Interviewer: A tyrosine stands on a strand of our target, within reach of two binder helices. The target is a carboxypeptidase regulatory-like domain-containing protein from Planctomycetia, or possibly one domain of it.

Its sequence is: MKRFIWTTIPYLFLVALLTGCGQAGPETGQVSGTVTYNGKTLPAGTIVFIPEKEGSLTAYAEIQEDGTYVAGTEAFGPGVPLGKHRVMISAFIDHGPEKPVEAILPEKFSSDRKSGLTVDVEPGDNVVDFPL

The starting minibinder, 64 residues long, is: SRRFRERLEREAELYKRYLEDLLERTKDEERRRLIRAMLRFMEENEDNPFIVIFAFIAFLDYLQ

The two are predicted to dock like this:
């Protein structure tokens, strides 16, 4: 009995620590909306939500062809931690293997310092549009 | 979710190709070294698109 404790229980405890965070995720709100650029739907891109609160999780969204997005985290799926976030958006088009990848947004939107984009996430549904 | 991760994986691959194209256009040796280092980072972390996307966007900001 005690001879198995050293090899089994420490390993299981370590694995439980790595997976145990899944029982109690952070408080989140649902964040969704649309992205436009120069009044037109932005058909591609990635949004990054960088939390201001220390210890909170970064969230991400892929912009769909209709310009809509739903944000989530790697660890917990849909939902964005509560509180203020700085936002960055980048969008690129692949013209095929023989052509350069095209950046379709001004570089300032790829900078959390220069984008000028923020969101304050509240519990429940947050519809947040980005008219760029 | 798996679809959410898969979409971000496609974006991360597109970002890698953007840097490869940028490297070809870049003459400054210090900037070339930074771009190559970022490409190595992306390759070493290709199984985590979240880290790659965050790091890429921060890297573009640094180059400005």
């Amino acid at each position: 009995m005690k001879r198995f404790i050293w090899t089994t229980i420490p390993y299981l405890f370590l694995v439980a620590l790595l997976t145990g965070c899944g029982q109690a995720g952070p408080e989140t709100g649902q964040v969704s909306g649309t992205v436009t650029y120069n009044g037109k739907t932005l058909p591609a891109g990635t949004i990054v939500f960088i939390p201001e609160k220390e210890g909170s999780l970064t969230a991400y969204a892929e912009i769909q062809e209709d310009g809509t997005y739903v944000a989530g985290t790697e660890a917990f799926g849909p939902g964005v931690p509560l509180g203020k976030h700085r936002v960055m958006i980048s969008a690129f088009i692949d013209h095929g293997p023989e052509k350069p990848v095209e950046a379709i947004l001004p570089e300032k939107f790829s900078s959390d310092r220069k984008s000028g984009l923020t969101v304050d996430v509240e519990p429940g549904d947050n519809v947040v549009d980005f008219p760029l | 979710s798996r679809r959410f991760r898969e979409r971000l994986e496609r974006e991360a691959e597109l970002y890698k190709r953007y840097l490869e194209d940028l490297l070809e256009r870049t003459k400054d040796e210090e900037r070339r070294r930074l771009i190559r280092a970022m490409l190595r980072f992306m390759e070493e972390n290709e199984d985590n698109p979240f880290i790659v996307i965050f790091a890429f966007i921060a890297f573009l900001d640094y180059l400005q």

What are the verdicts based on?

Designer: Every structure is computed, and every binding verdict is a prediction from the modelled interface, not a measurement. Each round makes substitutions in the binder that is the running best and is judged against it.

Interviewer: Binder Phe50 rests on target Tyr60 and Glu74, while binder Asp61 hydrogen-bonds to target Ser111 and pairs with Arg113. Would you expect Phe50Gly with Asp61Leu to help engagement?

Designer: No, they are predicted to hinder it, and no reliable pose emerges. Losing either the ring or the polar contacts could be responsible.

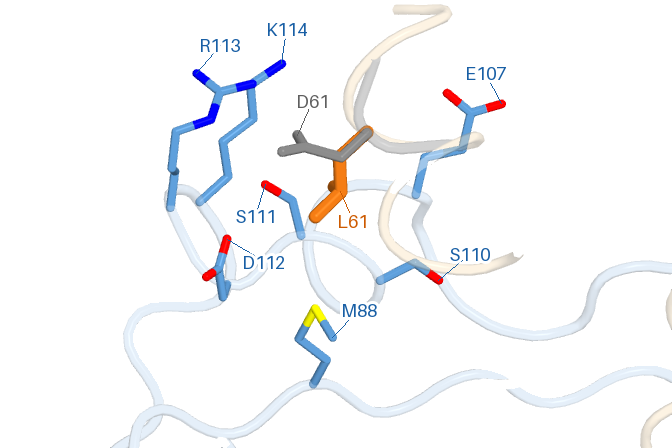
Asp61Leu near target Ser111, Asp112 and Arg113, with the old side chain gray, the new one orange and target residues blue. In every panel, a dashed line is a polar contact in that particular model; some don't hold up in repeat predictions, and the text doesn't count them.

Interviewer: Evaluate Arg10Glu with Asp21Ser. Binder Arg10 has no steady partner, while Asp21 touches target Pro100 and hydrogen-bonds to the Val101 backbone.

Designer: Predicted affinity decreases, and the binder's placement is uncertain. Serine may be too short to reach that backbone, though the charge reversal could also matter.

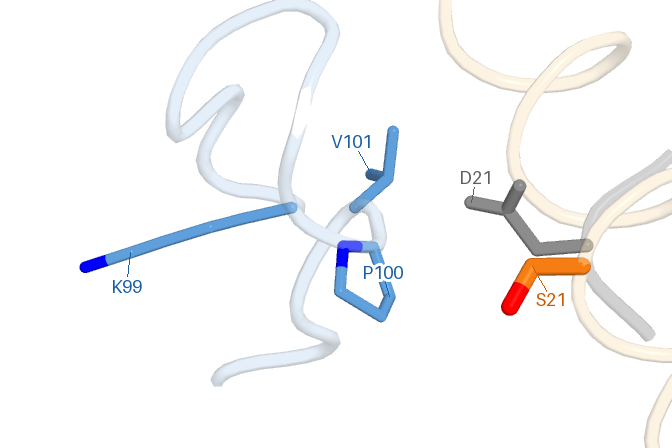
Asp21Ser beside target Lys99, Pro100 and Val101.

Interviewer: Does Ile51Ser with Asp61Glu gain or lose affinity? Binder Ile51 only grazes target Tyr60, and Asp61 holds target Ser111 and Arg113.

Designer: It is predicted to lose affinity. Keeping the acid is not enough in this pair, but without a dependable pose the cause stays open.

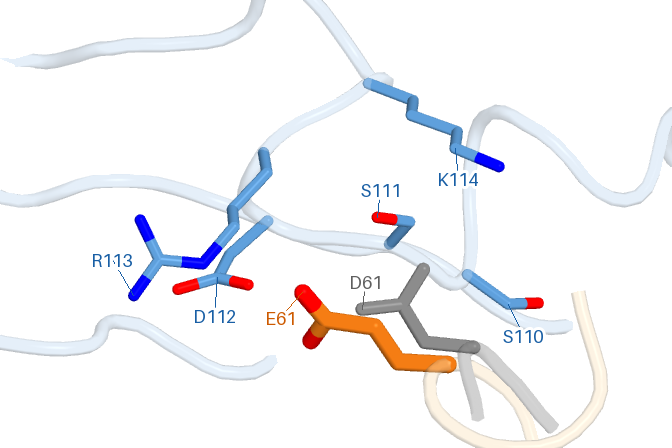
Asp61Glu beside target Ser111, Asp112 and Arg113.

Interviewer: Binder Glu11 hydrogen-bonds to target Thr46, Asp21 to target Val101, and Asp61 to target Ser111. Choose a label for Glu11Gln, Asp21His and Asp61Ser together: beneficial, detrimental or neutral.

Designer: Detrimental, by prediction, with no trustworthy arrangement. Disturbing several polar anchors at once may be too much. The starting design remains the running best.

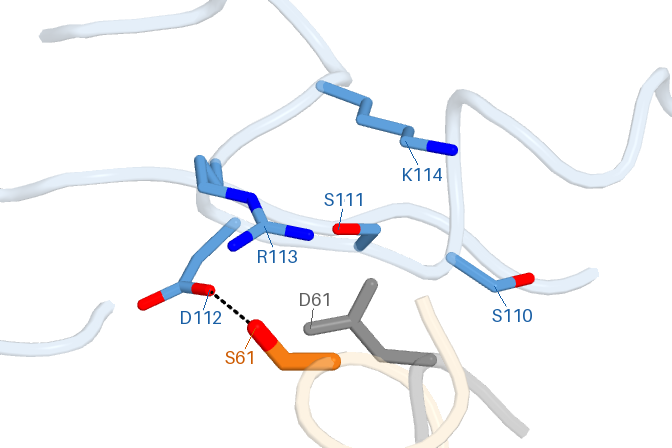
Asp61Ser near target Ser110, Ser111 and Arg113.

Interviewer: Binder Ile57, on helix 3, lies against target Met88 and Ser110. Briefly: Ile57Phe and binding?

Designer: It improves predicted binding and is carried forward. The ring keeps those partners and also reaches target Thr46, Val48, Ile89 and Ser90, probably filling space over the strands that isoleucine leaves empty.

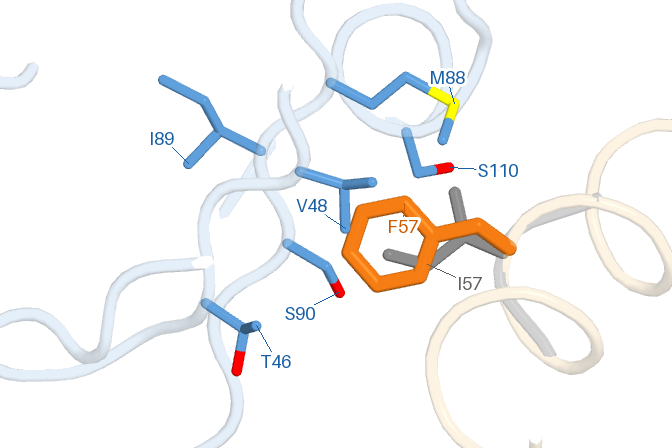
Ile57Phe among target Thr46, Val48, Met88, Ile89, Ser90 and Ser110.

Interviewer: Would you expect Glu11Gln alone to help? The glutamate bonds to target Thr46 but sits near the like charge of target Glu62.

Designer: No, modelled engagement seems unaffected, so it is not kept. Glutamine retains the hydrogen bond and touches Glu62, suggesting that the repulsion costs little.

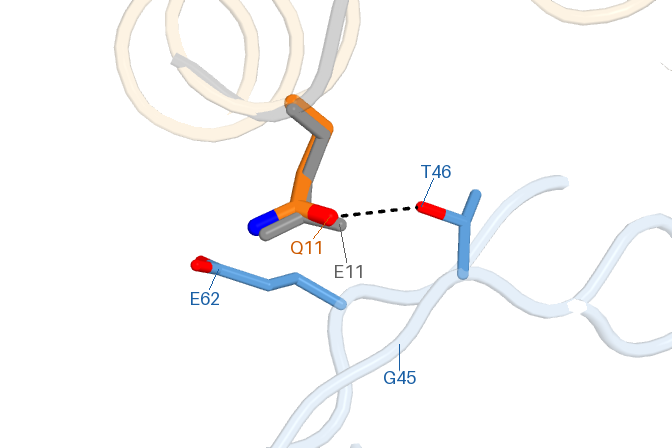
Glu11Gln beside target Gly45, Thr46 and Glu62.

Interviewer: Evaluate Phe54Lys, which replaces a helix 3 ring that leans on target Ile50.

Designer: There is no discernible effect on predicted affinity, and the running best stands. The binder sits differently, with lysine forming a salt bridge to target Glu74, perhaps offsetting the lost nonpolar contact.

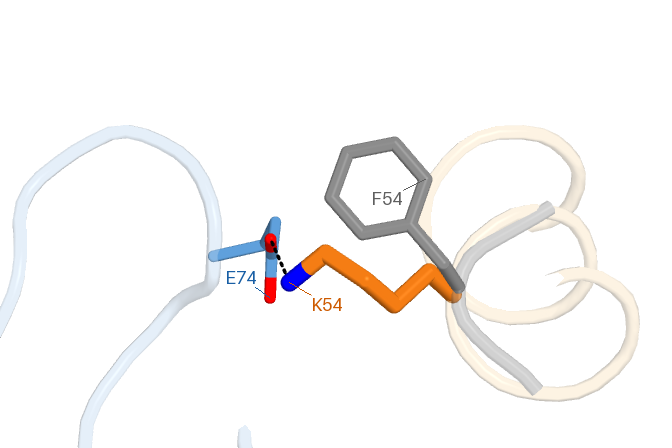
Phe54Lys with target Glu74.

Interviewer: Do Phe4Leu, Arg7Val and Tyr15Thr together gain or lose affinity? On binder helix 1, Phe4 covers target Tyr60 and Gly72, Arg7 pairs with target Glu62, and Tyr15 meets target Thr46 and Phe92.

Designer: They lose a great deal of predicted affinity, leaving no convincing pose. Shrinking three side chains along one face may remove too much support, though none can be blamed individually.

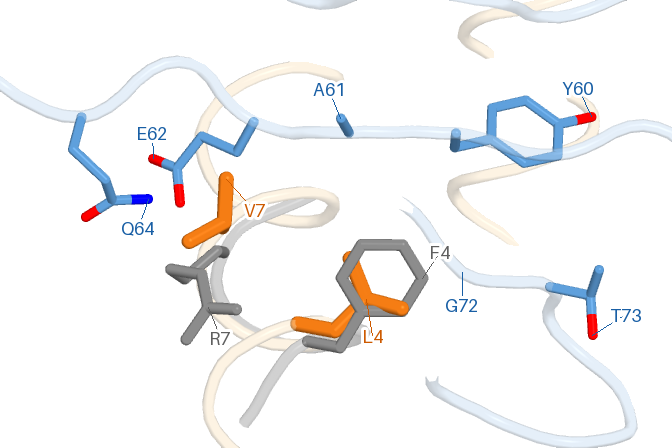
Phe4Leu and Arg7Val near target Tyr60, Glu62 and Gly72.

Interviewer: Binder Leu14 touches target Asp94 and Val101. Is Leu14Arg beneficial, detrimental or neutral?

Designer: Neutral in the prediction, so leucine stays. Arginine touches Asp94 without forming a salt bridge and gives up Val101, so its charge apparently adds little.

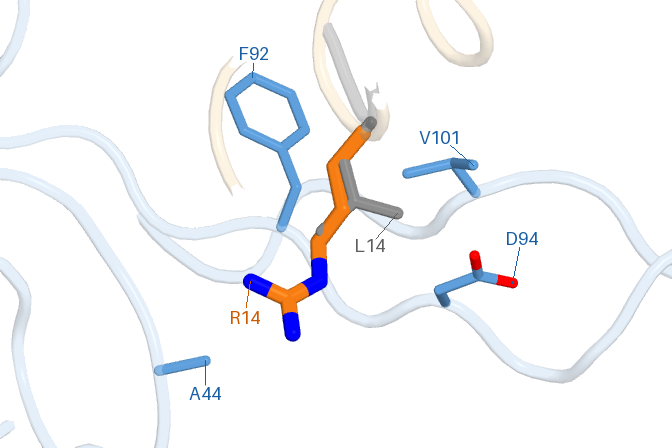
Leu14Arg beside target Phe92, Asp94 and Val101.

Interviewer: Binder Phe4 lies on target Tyr60 and Gly72, and Arg10 just brushes target Glu62. Briefly: Phe4Val with Arg10Lys, and binding?

Designer: They impair predicted binding. In an altered pose, valine has no lasting contact and lysine meets target Phe92 and Val101. Valine may be too short to secure this end, but its effect is not isolated.

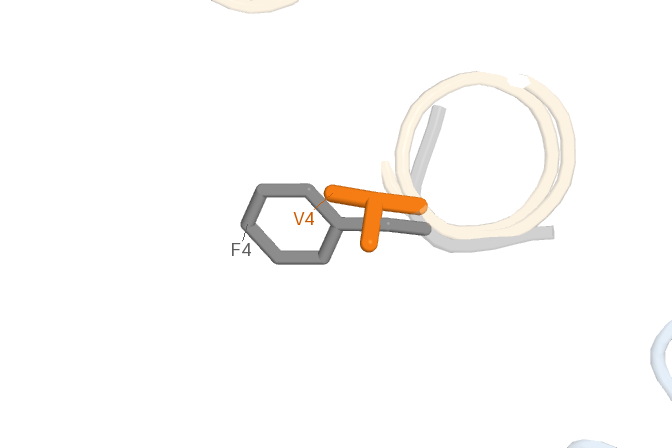
Phe4Val, with no target residue near enough to be drawn.

Interviewer: Binder Tyr15 hydrogen-bonds to target Thr46 and presses against Phe92. Would you expect Tyr15Gln to help?

Designer: Yes, it is predicted to help greatly, and it joins the running best. Glutamine keeps Phe92 but drops the hydrogen bond, and binder Tyr18 loses target Val101. These contacts do not explain the gain.

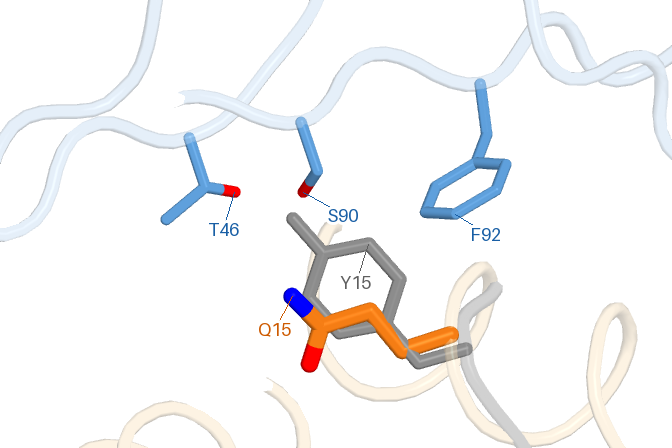
Tyr15Gln beside target Thr46, Ser90 and Phe92.

Interviewer: Evaluate Ile53Val. This helix 3 isoleucine spans target Thr46 and Tyr60.

Designer: Predicted affinity decreases sharply. Valine reaches only Tyr60, while binder Glu11 loses target Gly45 and binder Gln15 loses target Phe92. Isoleucine's extra carbon may help seat both helices.

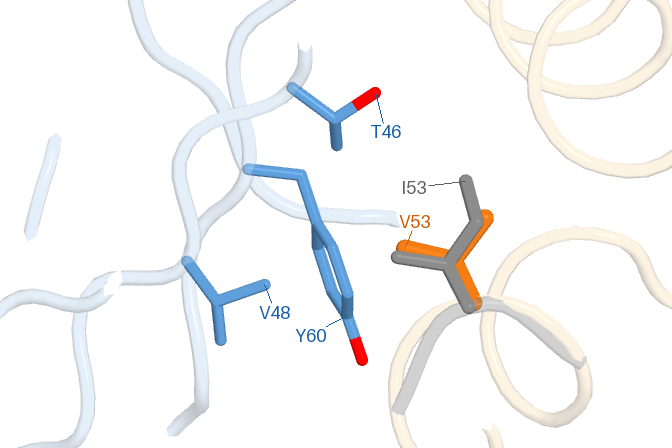
Ile53Val near target Thr46, Val48 and Tyr60.

Interviewer: Do Phe4Leu, Leu8Met and Asp21Gln together gain or lose affinity? Binder Phe4 contacts target Tyr60 and Gly72, Leu8 meets target Glu62, and Asp21 holds target Pro100 and Val101.

Designer: They lose predicted affinity. Methionine adds Tyr60 and glutamine adds packing against Val101, but binder Leu4 misses Tyr60. Elsewhere, contacts both form and vanish, with binder Phe54 also leaving Tyr60. Rearrangement around that tyrosine may be the cost.

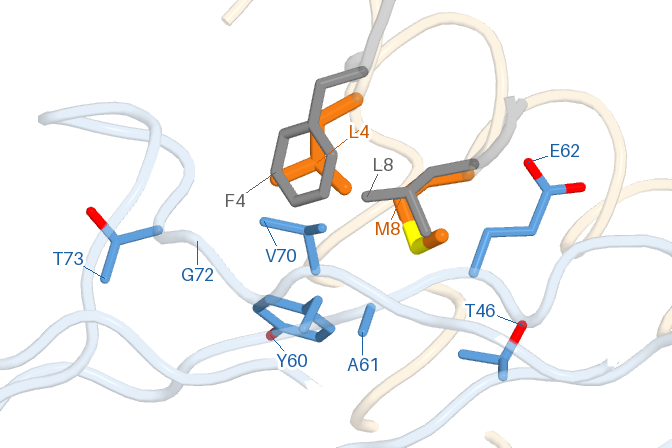
Phe4Leu and Leu8Met near target Tyr60, Glu62 and Gly72.

Interviewer: Choose a label for Arg7Glu, Leu14Ile and Asp21Gln. Binder Arg7 forms a salt bridge with target Glu62, Leu14 now touches target Phe92 and Asp94, and Asp21 holds target Pro100 and Val101.

Designer: Beneficial, as predicted, and all three are kept. Binder Glu7 touches Glu62 without the bridge, Ile14 and Gln21 both add packing against Val101, and binder Arg17 bonds to the backbone of target Lys99. A closer fit on that loop may outweigh the losses, though no single substitution earns the credit.

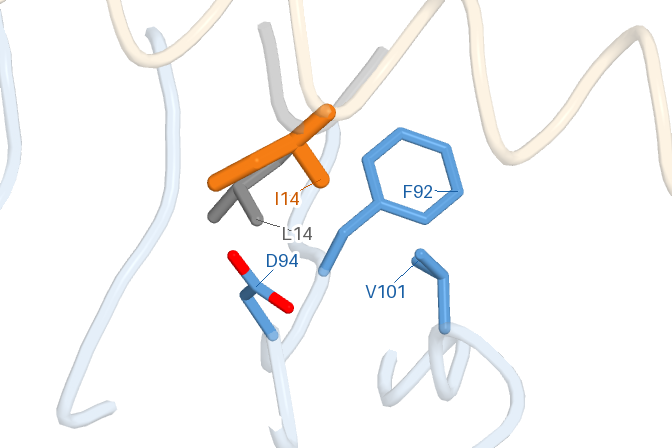
Leu14Ile beside target Phe92, Asp94 and Val101.

Interviewer: Binder Phe50 lies against target Tyr60 and Glu74, with a backbone hydrogen bond to the tyrosine. Briefly: Phe50Ser and binding?

Designer: It severely impairs predicted binding. Serine keeps both partners and even adds hydrogen bonds to Glu74, while binder Leu8 and Arg17 each lose a contact. Exposed polar bonds probably cannot replace a broad aromatic surface, which also fits the glycine round.

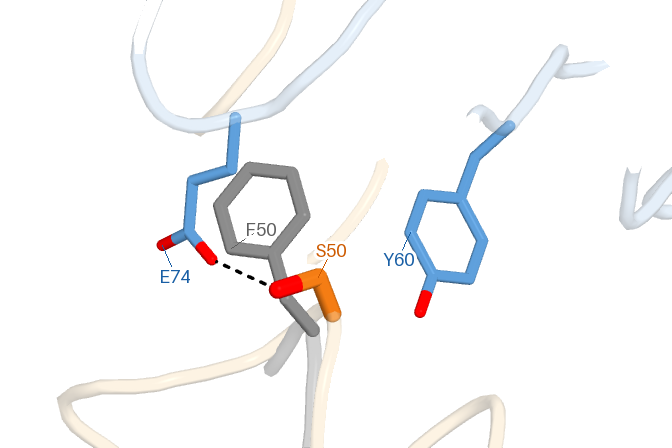
Phe50Ser with target Tyr60 and Glu74.

Interviewer: Would you expect Phe4Leu with Phe54Lys to help? The first ring touches target Tyr60 and Gly72, the second target Ile50.

Designer: Yes, the pair is predicted to help and is carried forward. Leucine retains both partners, lysine hydrogen-bonds to target Thr58, and binder Gln15 regains target Phe92. Both substitutions appear in earlier rounds that bring no gain, so their value probably depends on their surroundings.

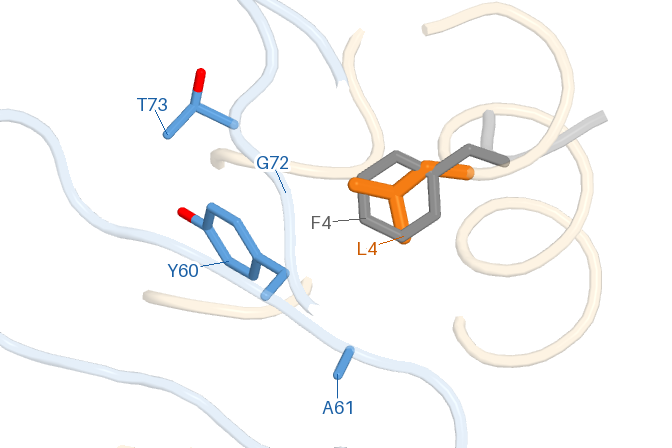
Phe4Leu near target Tyr60, Ala61, Gly72 and Thr73.

Interviewer: Evaluate Phe59Val with Leu60Met. Binder Phe59 has no consistent target contact, and Leu60 skims target Ser110.

Designer: Predicted affinity shows no discernible change, so neither is kept. Valine remains unpartnered and methionine likewise skims Ser110, suggesting that both positions are peripheral.

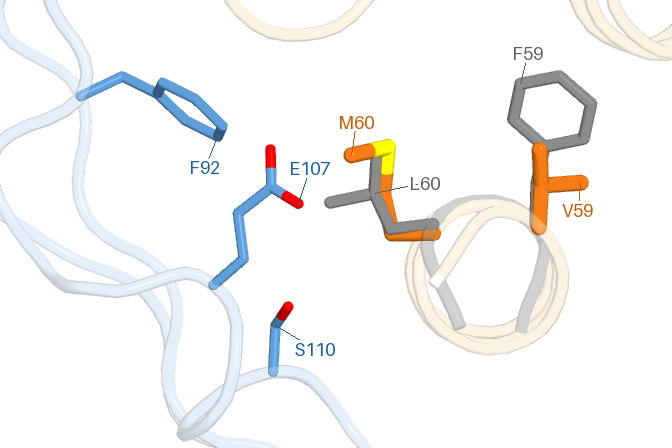
Leu60Met and Phe59Val with target Phe92, Glu107 and Ser110.

Interviewer: Which design is best overall?

Designer: The one carrying Phe4Leu, Arg7Glu, Leu14Ile, Tyr15Gln, Asp21Gln, Phe54Lys and Ile57Phe. It is predicted to bind far better than the start, with a confidently modelled interface.

Its sequence is: SRRLREELEREAEIQKRYLEQLLERTKDEERRRLIRAMLRFMEENEDNPFIVIKAFFAFLDYLQ

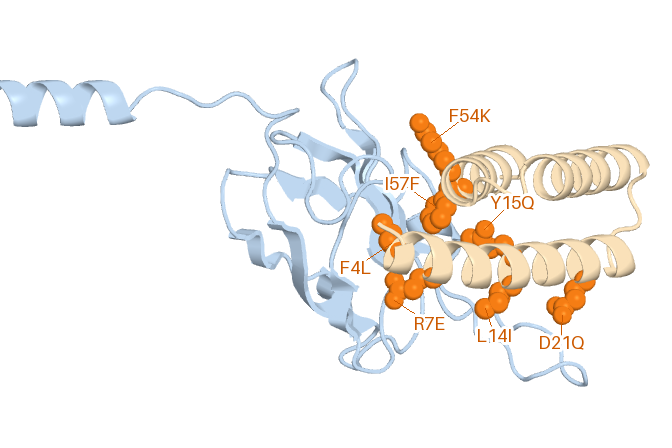
The whole complex, with the target pale blue, the binder pale orange and side chains that differ from the start as orange spheres.

Interviewer: What does this target want from a binder?

Designer: The predictions favor substantial nonpolar side chains on binder helix 3: Phe50 and Ile53 against target Tyr60, and Phe57 over target Val48 and Met88. Binder position 54 accepts lysine. Binder Asp61 is worth keeping beside target Ser111, although its replacements are only seen in combinations.

On helix 1, they favor glutamine over tyrosine at position 15, next to target Phe92. Binder Ile14 and Gln21 against target Val101, Glu7 by target Glu62, and Leu4 by target Tyr60 are supported only as parts of groups.

They argue against shrinking binder positions 50 or 53, trimming several helix 1 contacts at once, or trading the ring at position 50 for extra hydrogen bonds.